# Side-chain changes in a minibinder directed at a bacterial (2Fe-2S)-binding protein

The target is a bacterial (2Fe-2S)-binding protein, or possibly one domain of it. Its site combines helices and loops, with a largely nonpolar patch beside a more polar edge.

Target sequence: MDTSNDLVTLKVNDREYSRAVAGSITLLDFLREELNLTGTKRGCDLGECGCCTVLIDGRPMLACLMLAADVQDRVITTIEGLADGPALHPVQQAMVEEGAIQCGFCTPAMALSAAALLWDNPDPDPAAIKRCISGTICRCTGYTKIEAAVRRAARSVQEAGDD

Starting sequence of the 79-residue binder: ELAILRPLRMARERGLDVDALALILSFYGFDYIASDEDRDYPPDVDPDARWYVFYDAQEDRTYLVVQDADGRLSARELQ

Predicted structure:
């Protein structure tokens, strides 16, 4: 049967990927099923849980609510692209050091959101941090260790900048 | 080299526990399958050991990650 597929080309984590897919494929499905980038988690598919968060042009967006075809001109960063080979991003490192341990479902989304926050606001107050992480529902632990991790990461980024 | 080896080596060199290694695996895109709190995937490991099972979709491999009573981290492919 001749099915209508579109060639969709996305820029993800500094690499370009092209796939022949249905024009209605969500970004979440494209990332997970076509690219095997499974760090972006499927939670509710309804925009309620936030576990599908990716960065699009440096801003947190819900991959389950976006069509892959609609973001072809954008720069997409997933959790797999936040680490630089052997070096974790300062947010990821801070989460490890603070013991912000969980089921692994929500923390990629929170790490990406926190990285975006620190990009735009390198010295966030507690309210900004809480707003940042509240976009993702965490069912494993409270937000206290994640908040501490973001604060630690902010200090780490500022110290690296001071050299 | 196998994708599991980098996070495993990182955790060992930093003296991290298996919970921290599981967090790092999540950051590297591994899919959580089960842990020692999930009786649906009983591993062949010491009953007192802490463990996780993760899937690497890039290489289509499933790994059992274990921390023994001495705190040593190990990983092996299931099947």
């Amino acid at each position: 049967m001749d099915t209508s597929n579109d060639l969709v080309t996305l820029k993800v984590n500094d690499r370009e990927y092209s796939r022949a897919v249905a024009g209605s494929i969500t970004l979440l499905d494209f990332l997970r099923e076509e690219l095997n980038l499974t760090g972006t988690k499927r939670g509710c598919d309804l925009g309620e849980c936030g576990c599908c968060t990716v960065l699009i042009d440096g801003r947190p967006m819900l991959a389950c609510l976006m069509l892959a075809a609609d973001v072809q001109d954008r720069v997409i960063t997933t959790i797999e692209g936040l680490a630089d080979g052997p070096a974790l991003h300062p947010v990821q490192q801070a989460m490890v050091e603070e013991g912000a341990i969980q089921c692994g479902f929500c923390t990629p989304a929170m790490a990406l959101s926190a990285a975006a926050l620190l990009w735009d606001n390198p010295d966030p107050d507690p309210a900004a941090i809480k707003r940042c992480i509240s976009g993702t529902i965490c069912r494993c632990t409270g937000y206290t260790k994640i908040e501490a991790a973001v604060r630690r990461a902010a200090r780490s980024v500022q110290e690296a900048g001071d050299d | 080299e196998l994708a599991i080896l980098r996070p495993l080596r990182m955790a060992r060199e930093r003296g991290l526990d298996v919970d921290a290694l599981a967090l790092i695996l999540s950051f590297y895109g591994f899919d959580y399958i089960a842990s020692d709190e999930d009786r649906d995937y009983p591993p062949d490991v010491d009953p007192d050991a802490r463990w996780y099972v993760f899937y690497d979709a890039q290489e289509d491999r499933t790994y059992l990650v274990v921390q023994d009573a001495d705190g040593r981290l190990s990983a092996r492919e299931l099947q």

The binder's second helix initially lies against target I79, M95, V96 and I101, while the loop and strand that follow meet target T38 and K41. Each variant adds mutations to the template, the best binder so far. However plausible, all structures and binding effects described here are computed rather than measured.

## 1. A20F

Binder A20, in the second helix, only grazes target V96 and I101. When the binder is modified through A20F, its predicted affinity falls steeply, and the mutation is discarded. No reliable pose emerges; a phenyl ring probably needs more room than this position offers.

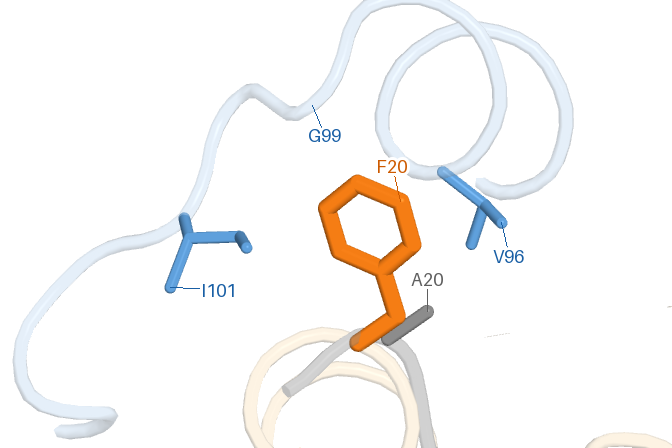
A20F beside target V96, G99 and I101, with the old side chain gray, the new one orange and target residues blue. Dashes in these pictures mark polar contacts in a single prediction; the discussion ignores those that don't recur across predictions.

## 2. I24V+G29H+F30E

Binder I24 rests on target V96, while the backbones of loop residues G29 and F30 hydrogen-bond to target T38 and K41, respectively. I24V+G29H+F30E seems to hurt predicted binding badly and is not kept. The binder cannot be placed with confidence. Replacing glycine may distort the loop, although no mutation is tested alone.

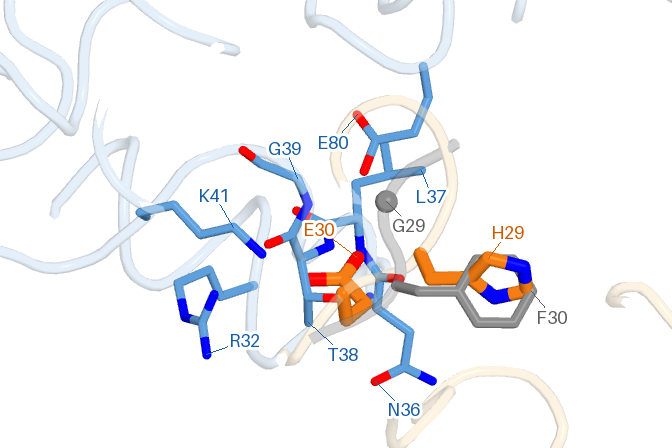
G29H+F30E overlaid on the template's pose, near target T38, G39 and K41.

## 3. R14Q+L16Y+Y28F

Binder R14 hydrogen-bonds to target Q93, binder L16 touches target V96, and binder Y28 hydrogen-bonds to the backbone of target G85. With R14Q+L16Y+Y28F in place, modelled binding is about the same as for the template, which is retained.

Q14 makes no stable contact and F28 merely brushes target L88, but Y16 takes over the bond to target Q93 while still covering V96. Binder F27 gains target P108, and binder D19, A57 and Q58 lose contacts. Gains and losses plausibly cancel.

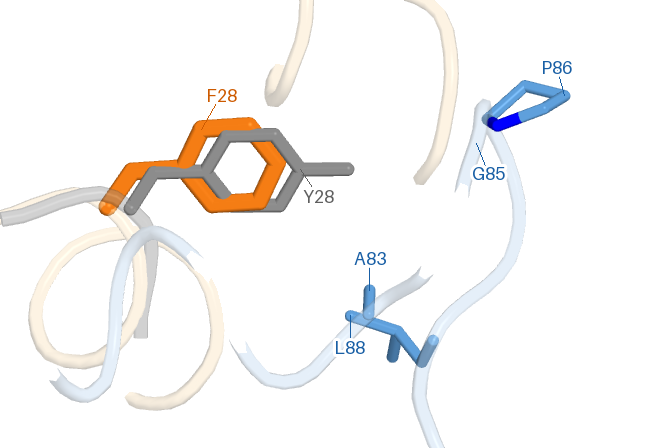
Y28F near target A83, G85, P86 and L88.

## 4. R14P+A20L+G29Y

Binder R14, in the first helix, bonds to target Q93; binder A20 skims target V96 and I101; and the binder's G29 backbone bonds to target T38. On evaluation, R14P+A20L+G29Y greatly impairs predicted binding and is dropped. No dependable complex results. Proline could disrupt the helix, and either larger side chain could crowd the interface.

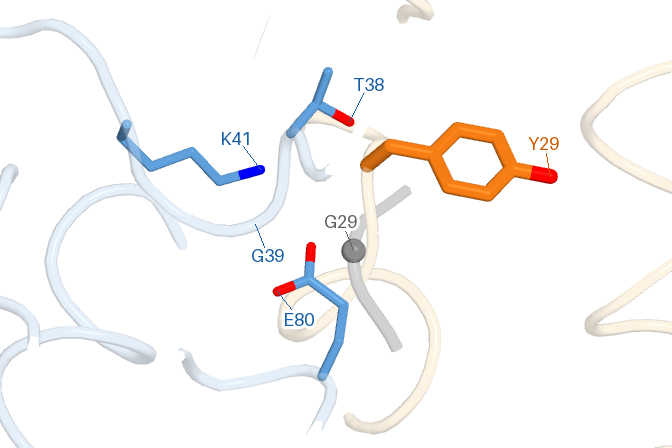
G29Y near target T38, G39, K41 and E80.

## 5. A20S+G29A+A57D

Binder A20 and G29 change again, now with loop residue A57, which lies against target N36. The A20S+G29A+A57D variant's computed affinity decreases sharply, so the template stands. Its pose is uncertain. Even small additions at positions 20 or 29 may be unwelcome, but the new charge at 57 could equally be responsible.

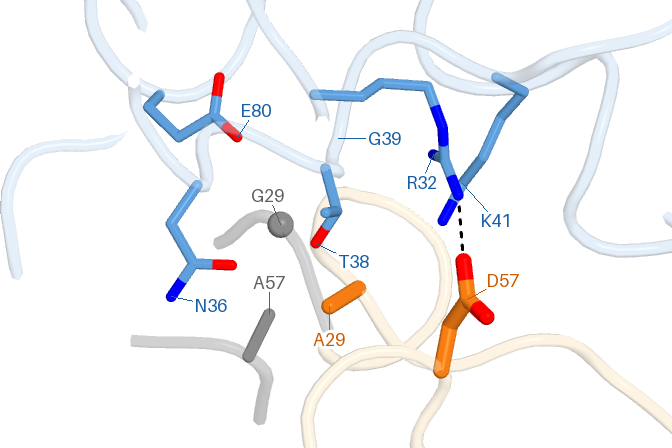
G29A+A57D near target N36, T38 and K41.

## 6. R14Q+D38E+D46P

Binder R14 bonds to target Q93, whereas binder loop residues D38 and D46 have no lasting target contact. Applied to this binder, R14Q+D38E+D46P is predicted to benefit binding, and the variant becomes the template.

Q14 preserves the hydrogen bond, and E38 and P46 remain off the interface, so the contacts do not explain the gain. Proline might stiffen its loop, but its contribution is not isolated.

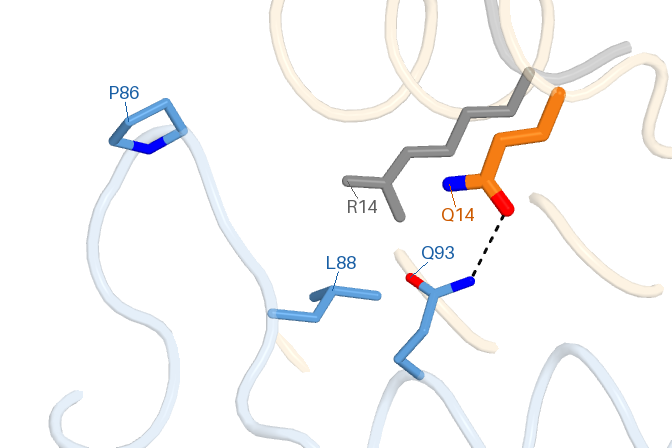
R14Q near target P86, L88 and Q93.

## 7. Q14M+I24W+F27Y

Binder Q14 bonds to target Q93 and binder I24 meets target V96, while binder F27 nestles among target I79, Q92, M95 and T107. Once Q14M+I24W+F27Y is introduced, expected affinity plunges, and the set is rejected. No credible pose is found. The bulk of tryptophan or the burial of tyrosine's hydroxyl could upset the second helix's fit.

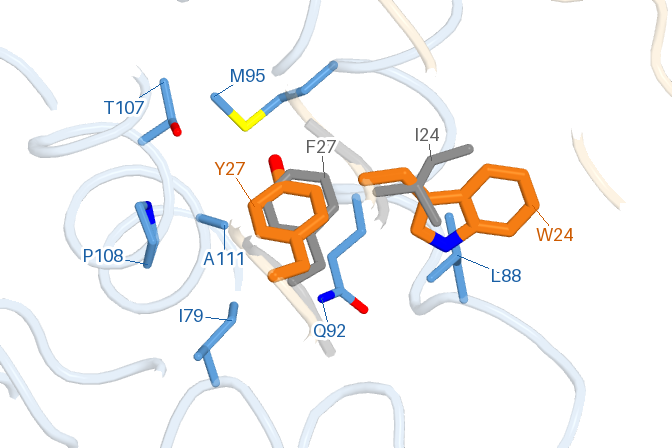
I24W+F27Y near target I79, L88, Q92 and M95.

## 8. R6L

Binder R6, in the first helix, leans on target G85 and hydrogen-bonds to its backbone. R6L seems to help predicted binding and is carried forward. L6 now sits against target P86, although binder F27 loses touch with target T107. Covering proline's nonpolar ring is probably worth more than a hydrogen bond that competes with water.

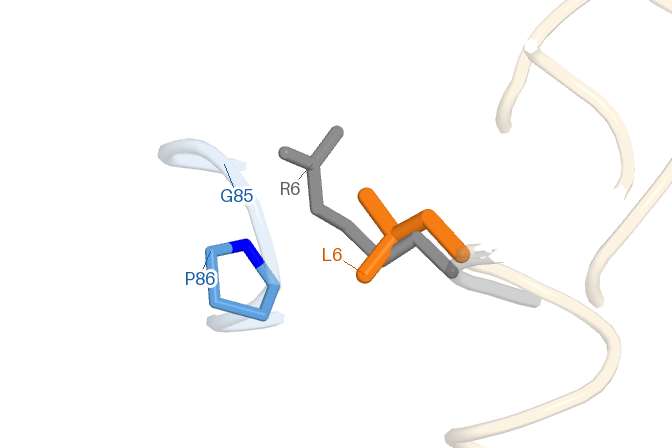
R6L beside target G85 and P86.

## 9. D19A+L23F+A57S

Binder L23 fits against target M95, V96, I101 and T107; binder D19 grazes target I101, and binder A57 meets target N36. With D19A+L23F+A57S in place, modelled binding is far weaker than for the template, which stays. The binder's placement is unresolved. A rigid ring replacing the closely surrounded leucine is a likely cause, though unproven.

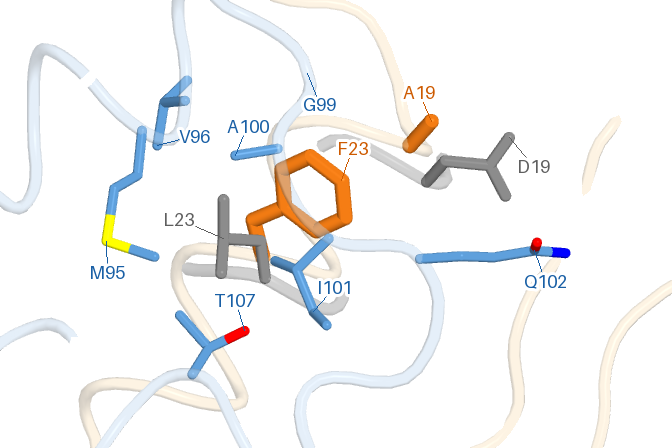
D19A+L23F near target M95, V96, I101 and T107.

## 10. L16V+D19E+A57G

Binder L16 and A57 rest on target V96 and N36, respectively, and binder D19 just reaches target I101. On evaluation, L16V+D19E+A57G neither helps nor hurts computed binding and is not adopted.

The longer E19 presses on target I101, while the smaller V16 and G57 keep only marginal contact. Binder L23 loses its packing with target I101, as does binder Q58 with target N36. The added reach may offset these losses.

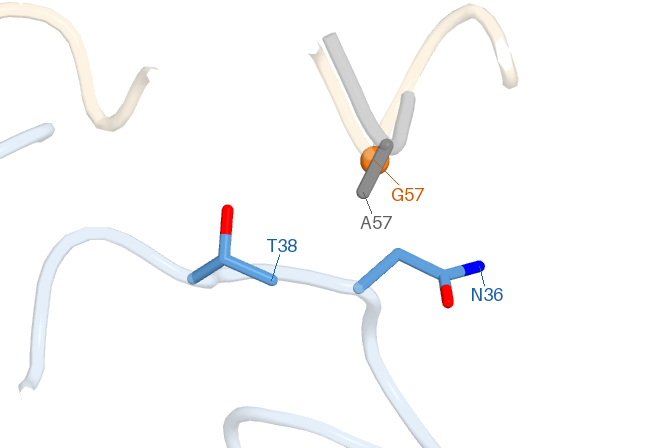
A57G beside target N36 and T38.

## 11. S26I+Y52Q+F54W

Binder S26, in the second helix, lightly touches target I79, G104, T107 and P108; binder Y52 and F54, in the second strand, make no stable target contact. The S26I+Y52Q+F54W variant's predicted affinity increases, making it the template.

I26 settles against target I101, G104, T107 and P108, while Q52 and W54 stay off the interface. Binder D31 gains a hydrogen bond to target T38, and binder Q58 meets target L37. Binder I24 leaves target V96, and the backbone bonds from binder G29 and F30 disappear. Isoleucine plausibly fills a nonpolar hollow, though the strand mutations may contribute indirectly.

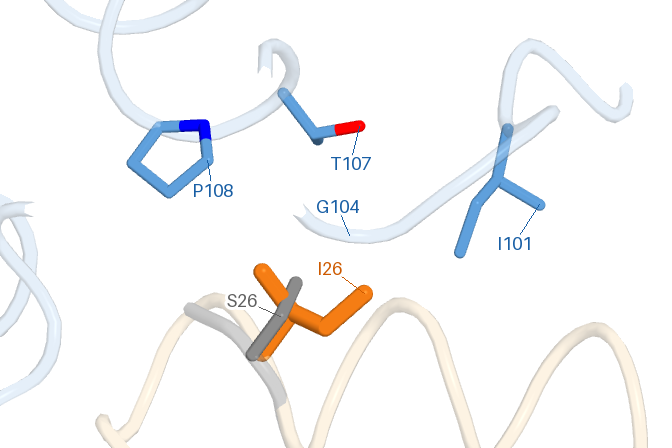
S26I near target I101, G104, T107 and P108.

## 12. Q14Y+A22R+I26V

Binder Q14 bonds to target Q93, binder A22 brushes target I101, and binder I26 spans target I101, G104, T107 and P108. Applied here, Q14Y+A22R+I26V is predicted to be detrimental to binding and is set aside.

R22 lies along target I101 and bonds to the target's Q102 backbone, but Y14 scarcely reaches target Q93, and V26 retains only target T107 and P108. Reduced packing at position 26 may outweigh what arginine adds.

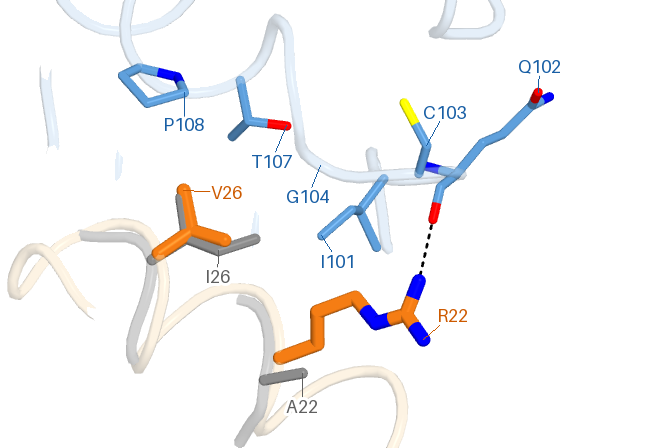
A22R+I26V near target I101, Q102, T107 and P108.

## 13. F27M

In this template, binder F27 contacts target I79, Q92, M95 and T107. With the binder modified through F27M alone, predicted affinity falls drastically, so phenylalanine stays. No trustworthy pose remains. Since methionine is also nonpolar, the pocket appears to require the size and shape of the ring as well as its hydrophobicity.

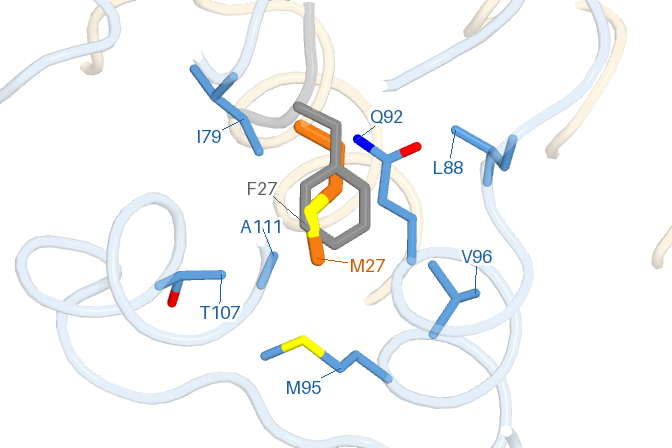
F27M near target I79, Q92, M95 and T107.

## 14. I26V+F27D+Y28F

Binder I26 and F27 cover the nonpolar patch, while binder Y28 rests on target A83 and L88 and bonds to the target's G85 backbone. I26V+F27D+Y28F seems to damage modelled binding severely and is discarded. The complex is poorly defined. Burying aspartate's charge is the likeliest cause, since the other mutations each appear earlier without so large a loss.

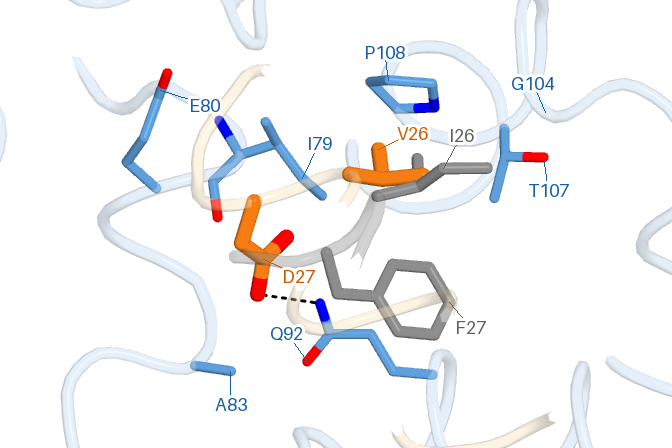
I26V+F27D near target I79, Q92, T107 and P108.

## 15. Q14A

Binder Q14 hydrogen-bonds to target Q93. With Q14A in place, expected binding roughly matches that of the template, which keeps glutamine. Alanine makes no persistent target contact, suggesting that this hydrogen bond contributes little.

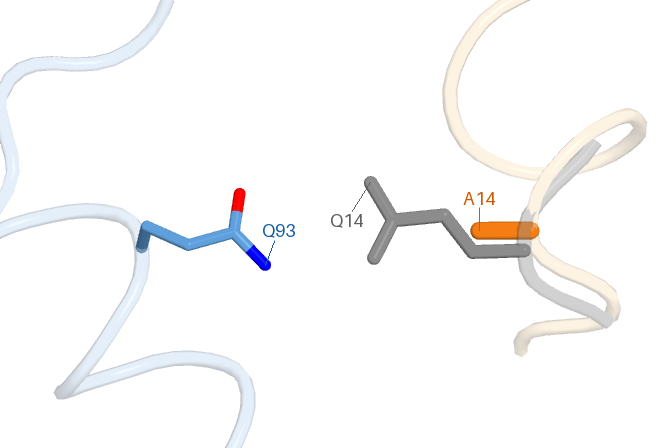
Q14A beside target Q93.

## 16. E38D+Q52W+W54F

None of binder E38, Q52 and W54 steadily touches the target. On evaluation, E38D+Q52W+W54F hurts predicted binding and is not kept.

The new residues also stay off the interface, yet contacts shift. Binder I26, D31 and Q58 lose target T107, T38 and L37, respectively. Binder G29 and Q58 regain hydrogen bonds, and binder D31 regains a salt bridge to target R32. Altered packing within the binder may change how it sits, but direct contacts do not identify the cause.

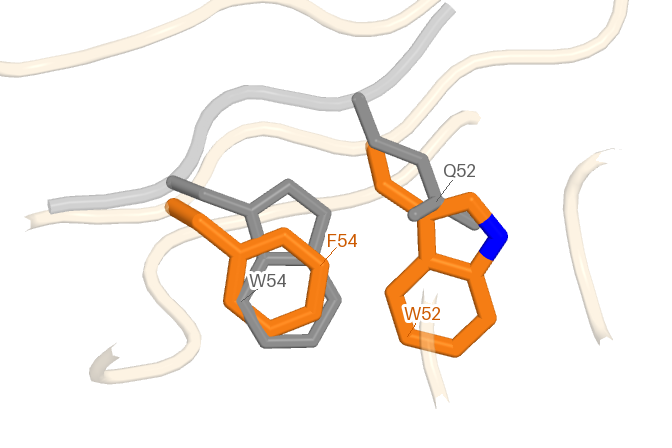
Q52W+W54F, with no target residue close enough to be drawn.

## 17. I26R+F27N+D31A

Binder I26 and F27 occupy the nonpolar patch, and binder D31 hydrogen-bonds to target T38 and forms a salt bridge with target K41. The I26R+F27N+D31A variant's computed affinity decreases greatly, leaving the template unchanged. No convincing pose appears. Polar groups probably suit the patch poorly, and removing the salt bridge may compound the loss.

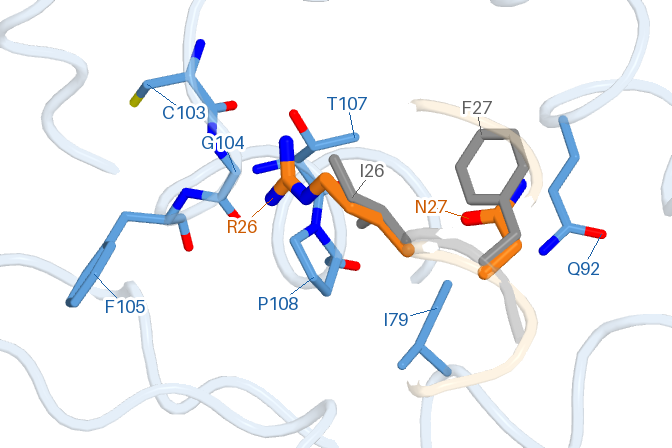
I26R+F27N overlaid on the template's pose, near target I79, Q92, G104 and P108.

## The resulting design and the target's preferences

The best design overall is variant 11, which carries R6L+R14Q+S26I+D38E+D46P+Y52Q+F54W. It is predicted to bind far better than the starting design, and its interface is modelled with confidence.

Final sequence: ELAILLPLRMAREQGLDVDALALILIFYGFDYIASDEERDYPPDVPPDARWQVWYDAQEDRTYLVVQDADGRLSARELQ

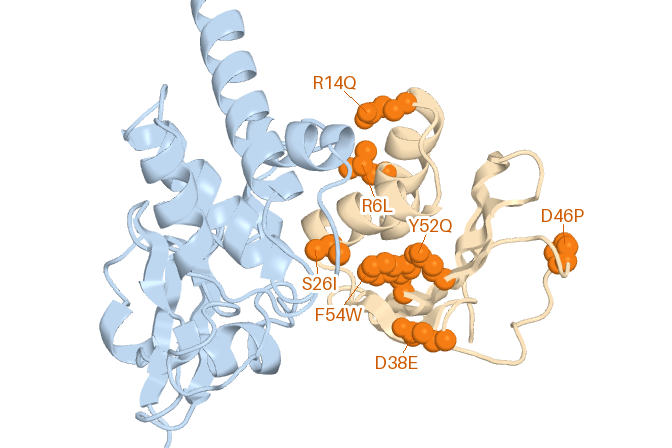
The final complex, with the target pale blue, the binder pale orange and side chains that differ from the start as orange spheres.

The predictions favor a nonpolar face on the binder's second helix. The clearest preference is phenylalanine at 27, against target I79, Q92, M95 and T107. Leucine at 23 and isoleucine at 26 extend the packing across target V96, I101 and P108, although their support comes from combined mutations. On the first helix, leucine at 6 is favored over arginine beside target P86.

Around this core, the favored design retains binder M10 and Y28 against target L88, and an acidic residue at 31 paired with target K41; none is tested alone. Position 14 tolerates alanine, and positions 16, 19, 28 and 57 accept some changes in combination. The predictions argue against replacing binder F27 and, less decisively, against bulk at 20, large rings at 23 or 24, a smaller or charged residue at 26, and the loss of glycine at 29.